# A nanobody against archaeal MoaE, substitution by substitution

The surface this nanobody covered on MoaE, an archaeal molybdenum cofactor biosynthesis protein, was a patch of helix, loop and strand where hydrophobic side chains lay among basic ones.

Target sequence: MIALRRTRIDVEAVLDTVRRQDAGAVAVFLGTVRADPGVRALDYEVFGPMARAKLREVADAARARFGVLAMSIVHRLGHVPLGEDAVVIACSAPHRAAAFEACAWTMDEVKRIVPIWKSELPPSPAKARARKRRKDRAGPRRPRASPPRRG

Starting nanobody: QVQLQESGGGLVQAGGSLRLSCTASGRTFDINWYGWFRQAPGKEREFVATVFTIDGSTDYADSVKGRFTISRDNAKNTVYLQMNSLKPEDTAVYYCAAKVAEPDSDFDNRLYWGQGTQVTVSS

Predicted starting complex, target first:
Amino acid sequence: MIALRRTRIDVEAVLDTVRRQDAGAVAVFLGTVRADPGVRALDYEVFGPMARAKLREVADAARARFGVLAMSIVHRLGHVPLGEDAVVIACSAPHRAAAFEACAWTMDEVKRIVPIWKSELPPSPAKARARKRRKDRAGPRRPRASPPRRG
Amino acid sequence: QVQLQESGGGLVQAGGSLRLSCTASGRTFDINWYGWFRQAPGKEREFVATVFTIDGSTDYADSVKGRFTISRDNAKNTVYLQMNSLKPEDTAVYYCAAKVAEPDSDFDNRLYWGQGTQVTVSS
Repeated sequence: MIALRRTRIDVEAVLDTVRRQDAGAVAVFLGTVRADPGVRALDYEVFGPMARAKLREVADAARARFGVLAMSIVHRLGHVPLGEDAVVIACSAPHRAAAFEACAWTMDEVKRIVPIWKSELPPSPAKARARKRRKDRAGPRRPRASPPRRG
Repeated sequence: QVQLQESGGGLVQAGGSLRLSCTASGRTFDINWYGWFRQAPGKEREFVATVFTIDGSTDYADSVKGRFTISRDNAKNTVYLQMNSLKPEDTAVYYCAAKVAEPDSDFDNRLYWGQGTQVTVSS
């Protein structure tokens, strides 16, 4: 299963998609929204339809590289509250080593090549409301949740 | 840390062509995606085109396939949108965007936006 969803991810349903009679292991990675300073939630968006195609490329590369039997990647879009899952990666393999290695590698590749980005929503509701109102006119909200980074 | 500046917008008759440019400055070596979006008055912003900086793969919205071409010049940190066979429905503010890779640090993955350039296609 390769999916982009705007609703809470059903982790049990994702795991069921990778169960195989010839699999001795199922590995799962849950990317969850953590409570960092200045972060109330995350907002995930994509560059058009290529994001799903890049997710499939990552999954196919993981199968070829690690010999996994099945792979599913589900990424949530939109507003993701603290403690909720932003991404679920599940894979099955004959033995556990390939399953764990494929999961870890797959998450790194999703971050590297898939056109999904995140914005931190600040603790100030006034700024969050102002940015959400402006999204329809000028583009996405300007992220101000992190301190200015050094260049 | 990344600034984007669009240029090349203007008024053109239906059936005409325009070429938009977007020049990136600042920490541009971390950019892995460039994209073009557009927003017409009273409508939501919509995706137009994207290019992956590592392998050059591209993608387009169905409404512009075959008419628009995204390309880039890595040496100049510039991305282009060639717009051919323009229609009145292409009238919008066009925004350049750039995605930086998601590091596991205090600097989150960011989408940087240009200020936009107006494209007006007259009947």

All structures and outcomes here were computed, and none was measured in an experiment. Numbering runs sequentially along each chain, without an antibody scheme.

At the start, the binder's W33, in CDR1, lay against target F47, M50, K54, I113 and P115. CDR2 met target M50, K54 and I113, while CDR3 reached along the target's stretch from K111 to K118. Each mutant was made from the best design so far and compared with it.

## Mutant 1: K99M

Binder K99, in CDR3, rested against target P115 and I116. The K99M variant's predicted affinity for the target increased, and the substitution was kept.

Methionine touched target P115 and W117 in a shifted pose, and binder D104 and D108 gained hydrogen bonds to target R34 and Y44, respectively. A long, uncharged side chain probably suited this hydrophobic spot better than lysine.

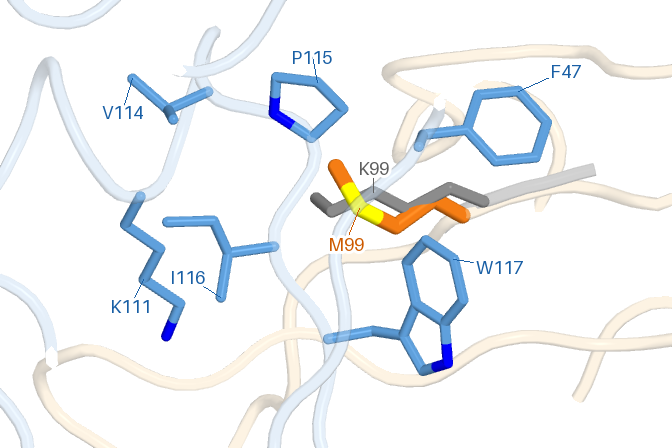
K99M, with the old side chain in gray, the new one in orange and target residues, including P115, I116 and W117, in blue. The close-ups each come from a single predicted structure, whose polar contacts are dashed; the discussion ignores those that don't recur across predictions.

## Mutant 2: S57Y

Binder S57, in CDR2, formed a hydrogen bond with target K54. With S57Y applied, binding was predicted to stay roughly flat, and serine was retained.

The pose adjusted and tyrosine leaned on K54, apparently exchanging a hydrogen bond for packing of similar value.

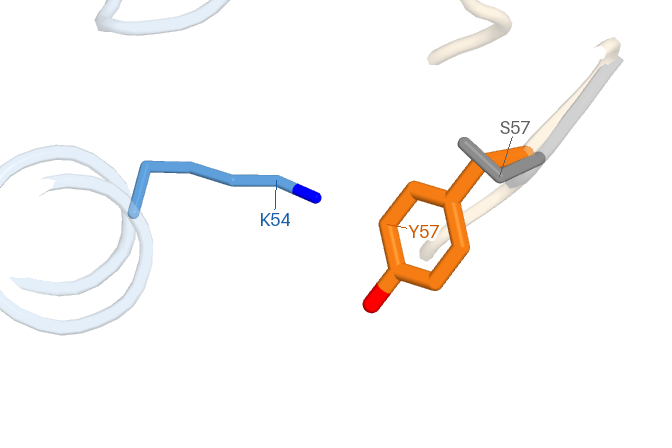
S57Y beside target K54, with the old binder laid onto the new pose.

## Mutant 3: F52L and M99F

Binder F52, in CDR2, contacted target I113, while M99 touched target P115 and W117. Together, F52L and M99F lowered predicted affinity sharply and were discarded.

No reliable binding arrangement emerged. Leucine may have been too small or phenylalanine too rigid, but their effects could not be separated.

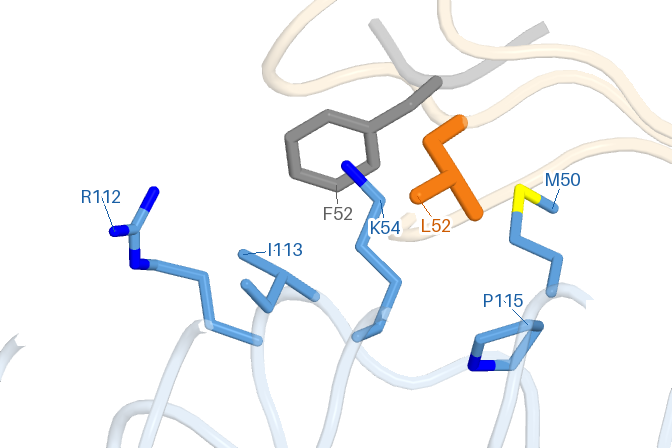
F52L near target M50, R112 and I113.

## Mutant 4: D106M

Binder D106, in CDR3, only grazed target F29, M107 and K111. The D106M variant's predicted affinity fell steeply, so aspartate stayed.

The mutant could not be placed on the target with confidence. Such faint contacts did not explain the loss, although aspartate may have supported the loop's shape or complemented the nearby positive charge.

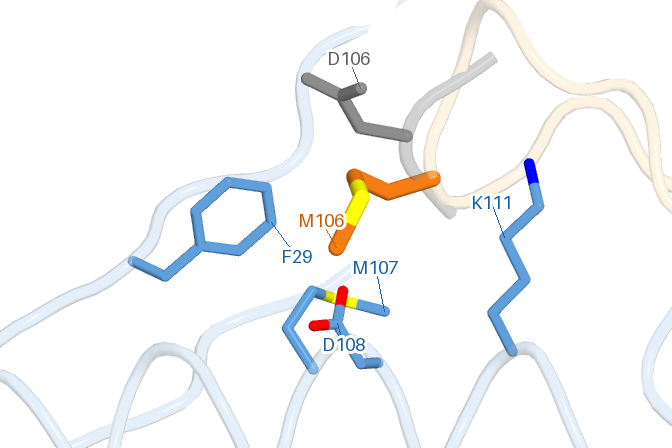
D106M near target F29, M107 and K111.

## Mutant 5: S105L

Binder S105, in CDR3, hydrogen-bonded through its backbone to target K111. With S105L, binding was predicted to go far down, and the mutant was dropped.

The bond survived in a shifted pose, leaving no clear explanation in the contacts. Perhaps this part of the loop needed a small or polar residue.

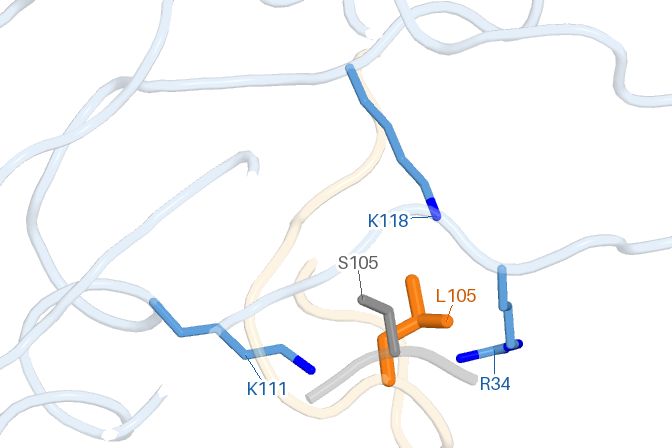
S105L near target R34, K111 and K118.

## Mutant 6: N32T and D108G

Binder N32, in CDR1, hydrogen-bonded to the backbone of target K111 and R112. Binder D108, in CDR3, lay against target Y44 and K118, with a hydrogen bond to the former and a salt bridge to the latter. N32T and D108G together greatly lowered predicted affinity and were not kept.

The modelled pose became uncertain. Glycine removed the carboxylate and threonine shortened the reach at position 32, so either could have contributed.

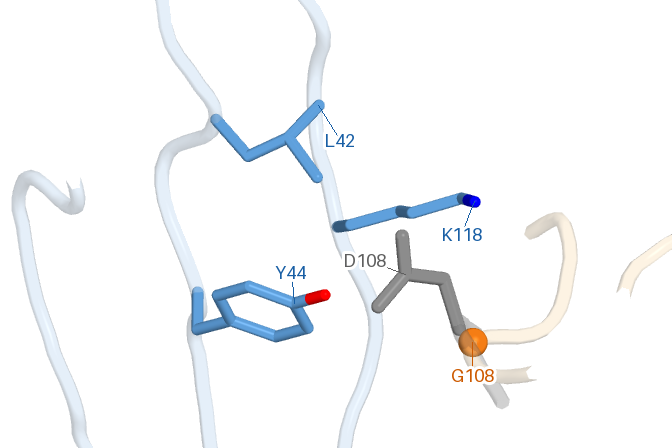
D108G near target L42, Y44 and K118.

## Mutant 7: D104E

Binder D104, in CDR3, met target R34 through a backbone hydrogen bond and a salt bridge, and also touched target R150. The D104E variant's predicted affinity was about the same, so aspartate remained.

In the shifted pose, glutamate held only the backbone bond. This suggested that the salt bridge and the R150 contact contributed little.

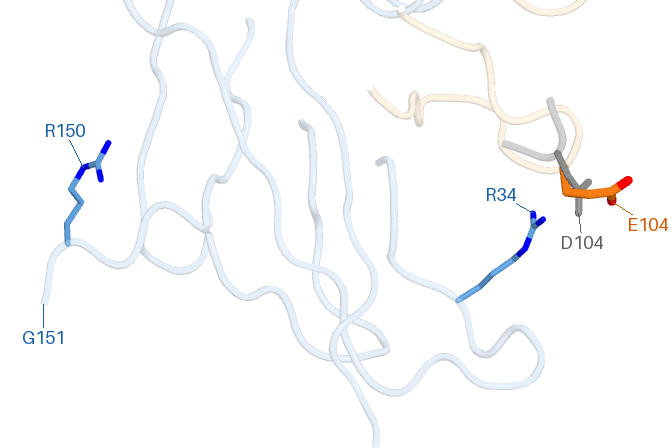
D104E with target R34 and R150.

## Mutant 8: F107T

Binder F107, in CDR3, spread over target F29, G31, T32, A86, V87 and M107. With F107T, binding was predicted to stay about level, and the best design so far was unchanged.

Threonine still reached F29, V87 and M107 as the pose moved. The ring's broader coverage seemed dispensable, a reminder that a well-surrounded side chain need not be essential.

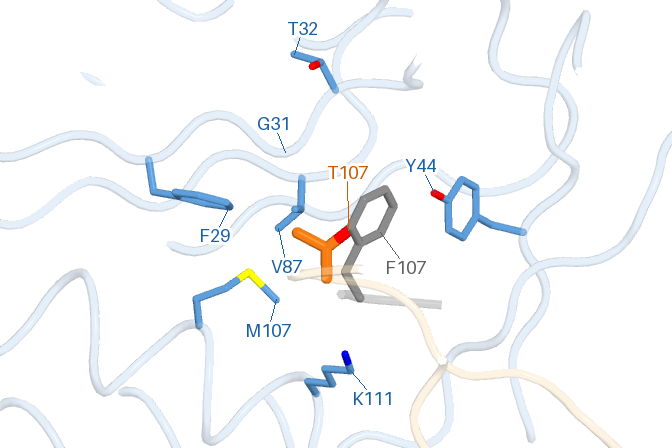
F107T against target F29, V87 and M107.

## Mutant 9: R110V

Binder R110, in CDR3, formed a salt bridge with target E120 and both touched and hydrogen-bonded to target P147, but it sat close to the like-charged target K118. R110V raised predicted affinity and was carried forward.

Valine gave up those partners and nestled against K118. Replacing repulsion with packing at that lysine plausibly outweighed the lost polar bonds.

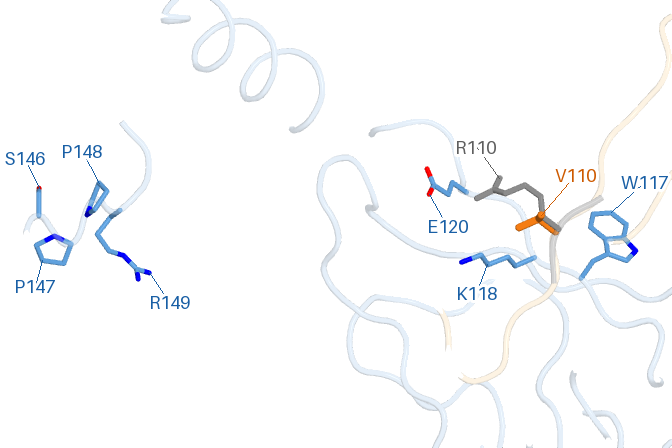
R110V among target K118, E120 and P147.

## Mutant 10: D59A and D108W

Binder D59, in CDR2, touched target M50, while D108 engaged target Y44 and K118. The D59A and D108W variant's predicted affinity decreased greatly, and both aspartates stayed.

Alanine still touched M50. Tryptophan lay against target L42, Y44 and K118 but lacked aspartate's hydrogen bond and salt bridge. The pose moved, and although binder F107 gained target A86, binder W33 lost target M50, K54 and its bond to I113. The added packing apparently could not compensate, though neither substitution could be blamed alone.

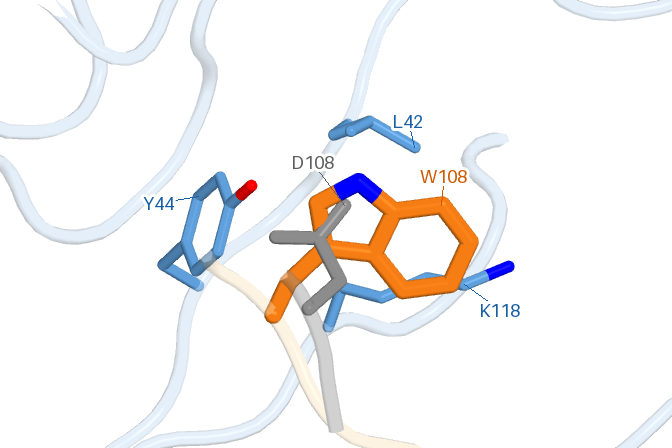
D108W with target L42, Y44 and K118, with the old binder laid onto the new pose.

## Mutant 11: N109T

Binder N109, in CDR3, hydrogen-bonded to the backbone of target K111 and I116 and paired its own backbone with that of target K118. With N109T, binding was predicted to go down, so asparagine was retained.

Threonine preserved the I116 and K118 bonds but merely touched K111. The shifted binder gained contacts through A101 and E102, while its V110 left target K118. Asparagine's longer amide was probably better at bridging separate stretches of backbone.

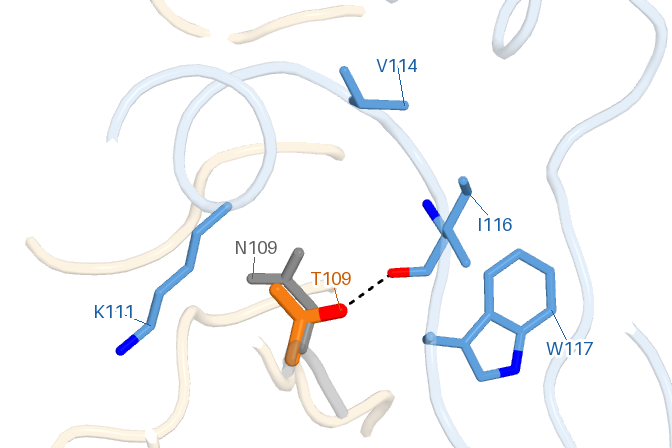
N109T with target K111, I116 and W117.

## Mutant 12: M99A

Binder M99 lay against target P115 and W117. M99A lowered predicted affinity by a large margin and was rejected.

Alanine made no lasting contact. As the pose shifted, binder N32 lost its bond to target R112, and binder W33 left target M50 and K54. Alongside K99M, this suggested that position 99 needed length as well as hydrophobic character.

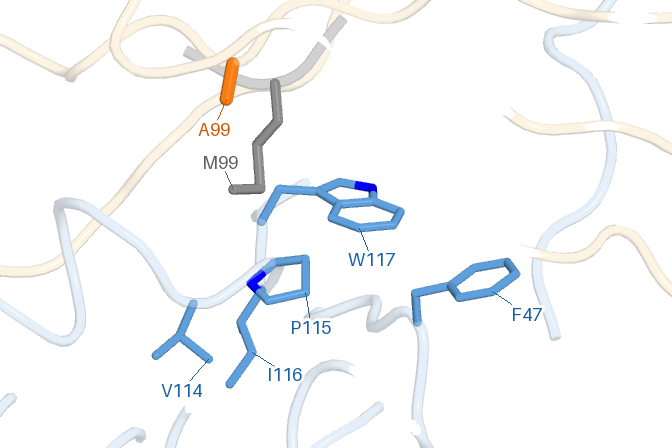
M99A near target P115 and W117.

## Mutant 13: N32H and L111I

Binder N32 hydrogen-bonded to the backbone of target R112, and binder L111, in CDR3, touched target W117. The N32H and L111I variant's predicted affinity was essentially maintained, and neither substitution was adopted.

In an adjusted pose, histidine kept the bond and also leaned on R112, while isoleucine touched target F47 and W117. Both seemed to preserve the original chemistry, although opposing effects could have cancelled.

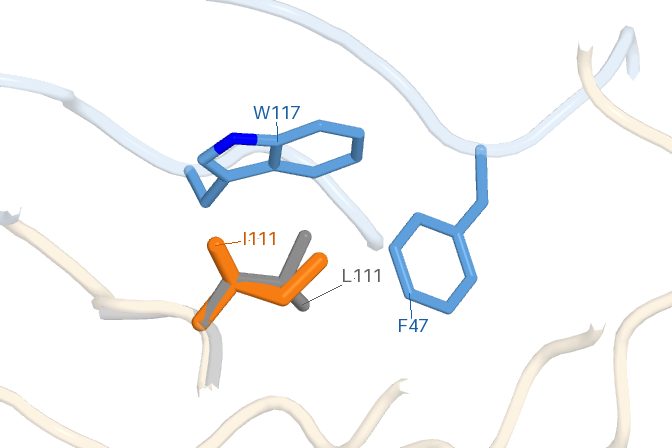
L111I with target F47 and W117, with the old binder laid onto the new pose.

## Mutant 14: L111F

Binder L111, still against target W117, was next replaced on its own. With L111F, binding was predicted to go down, and leucine stayed.

Phenylalanine also touched W117, but the pose changed and binder W33 lost target M50, K54 and its bond to I113. The larger ring may have levered the binder away from contacts elsewhere.

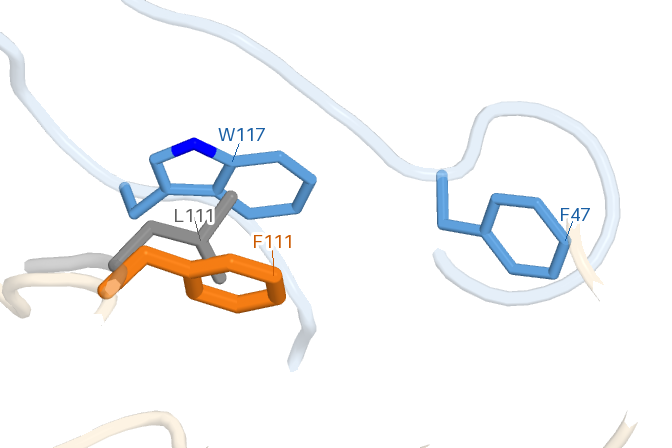
L111F beside target F47 and W117.

## Mutant 15: F52K and L111F

Binder F52 rested on target I113, and L111 on target W117. Combining F52K with L111F lowered predicted affinity severely, and the pair was discarded.

Lysine sat near the positive target R112, while phenylalanine touched target P115 and W117. The shifted binder made new contacts, including a salt bridge from its D59 to target K54, but its W33 lost target F47, K54 and the I113 bond. Because L111F alone had cost less, F52K probably added harm by replacing hydrophobic packing with repulsion.

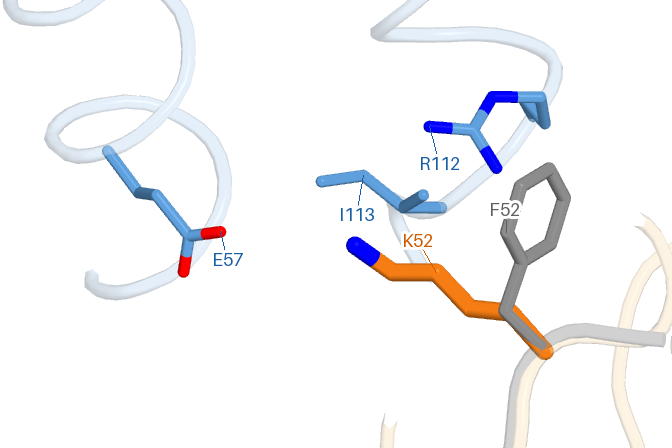
F52K near target R112 and I113, with the old binder laid onto the new pose.

## Mutant 16: D106K and D108N

Binder D106 brushed target M107 and K111, while D108 held target Y44 and K118. The D106K and D108N variant's predicted affinity dropped steeply, and neither change was kept.

Both new side chains only skimmed the target in an altered pose. Binder E102 and D104 lost their backbone bonds to target K111 and R34, respectively, and binder I54 left target R112. Making this loop more positive probably suited its basic surroundings poorly, though the individual effects were unresolved.

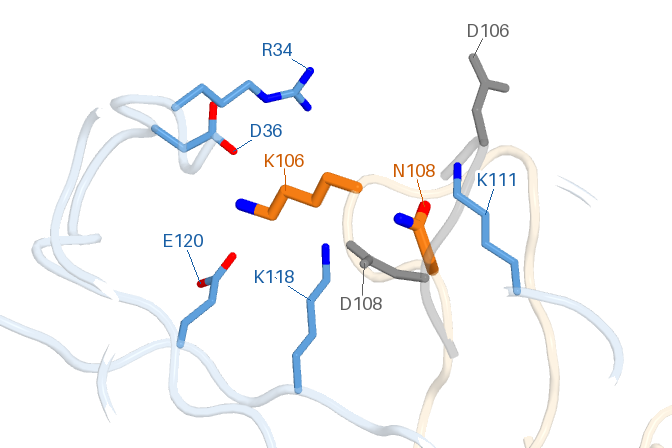
D106K and D108N near target R34, D36, K111 and K118, with the old binder laid onto the new pose.

## Mutant 17: Y34W and E102D

Binder Y34, in CDR1, made only glancing contact with target F47. Binder E102, in CDR3, touched target K118 and hydrogen-bonded through its backbone to target K111. With Y34W and E102D, binding was predicted to go up, and both were carried forward.

Tryptophan had no persistent target contact, and binder I54 left target R112. Aspartate kept glutamate's contacts and added a salt bridge to K118. That bridge offered a plausible explanation, but an indirect contribution from tryptophan could not be excluded.

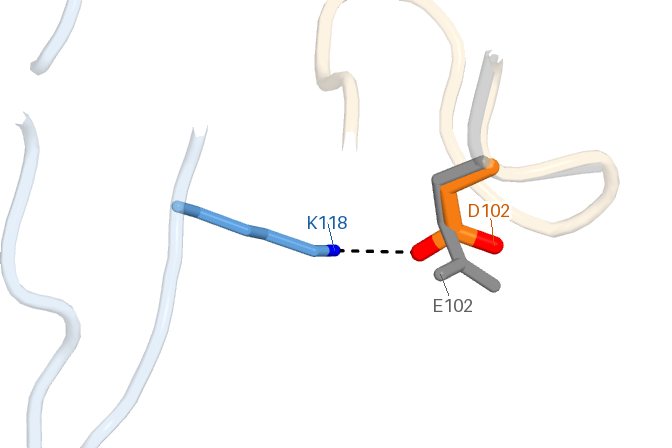
E102D beside target K118.

## Mutant 18: D102N

Binder D102 now lay against target K118, salt-bridged to it, with a backbone bond to target K111. D102N lowered predicted affinity sharply, so aspartate was retained.

Asparagine held only the backbone bond. In the shifted pose, binder N32, F52 and I54 gained contacts, but binder W33 lost target F47, M50 and K54. Since asparagine is about the size of aspartate, the negative charge, which glutamate also carried, was the likely requirement.

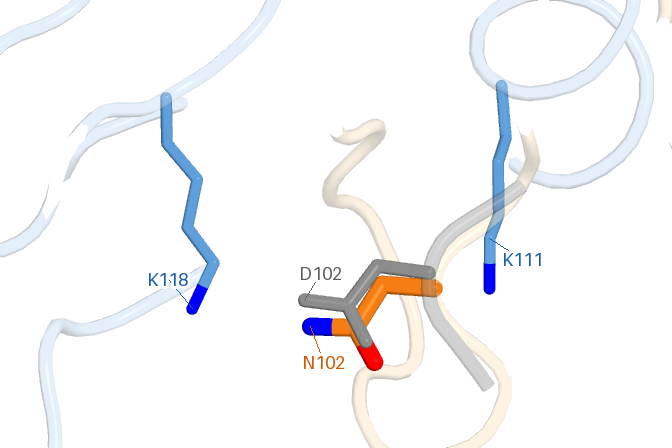
D102N with target K111 and K118.

## What this target wants from a binder

The best design overall was mutant 17, carrying Y34W, K99M, E102D and R110V. Its modelled interface was confident, and it was predicted to bind far better than the starting nanobody.

Final sequence: QVQLQESGGGLVQAGGSLRLSCTASGRTFDINWWGWFRQAPGKEREFVATVFTIDGSTDYADSVKGRFTISRDNAKNTVYLQMNSLKPEDTAVYYCAAMVADPDSDFDNVLYWGQGTQVTVSS

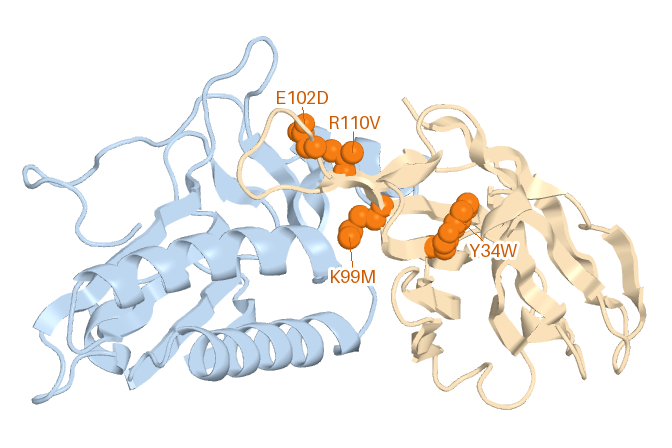
The final complex, with the target in pale blue, the binder in pale orange and side chains that differ from the start as orange spheres.

The predictions favored a well-fitted hydrophobic center. Binder W33 lay across target F47, M50, K54 and P115, and although it was never substituted, several poorer mutants disturbed its contacts. Binder position 99 did best with a long, flexible, uncharged side chain against target P115 and W117. Position 111 suited leucine, and possibly isoleucine, while binder F52 covered target I113.

Around target K118, the predictions favored acidic residues at binder positions 102 and 108 and a small hydrophobic residue at 110. The evidence for D108 was less direct, since it was only changed in pairs. Asparagine at 109 tied the binder to the target's backbone, and D106 and S105 were worth preserving for reasons their contacts left unclear. Positions 57, 104 and 107 tolerated the replacements tried.

The changes to avoid, according to the predictions, were adding positive charge near target R112 or K118, neutralizing position 102, shortening position 99, and placing larger hydrophobic side chains at 105, 106 or 111.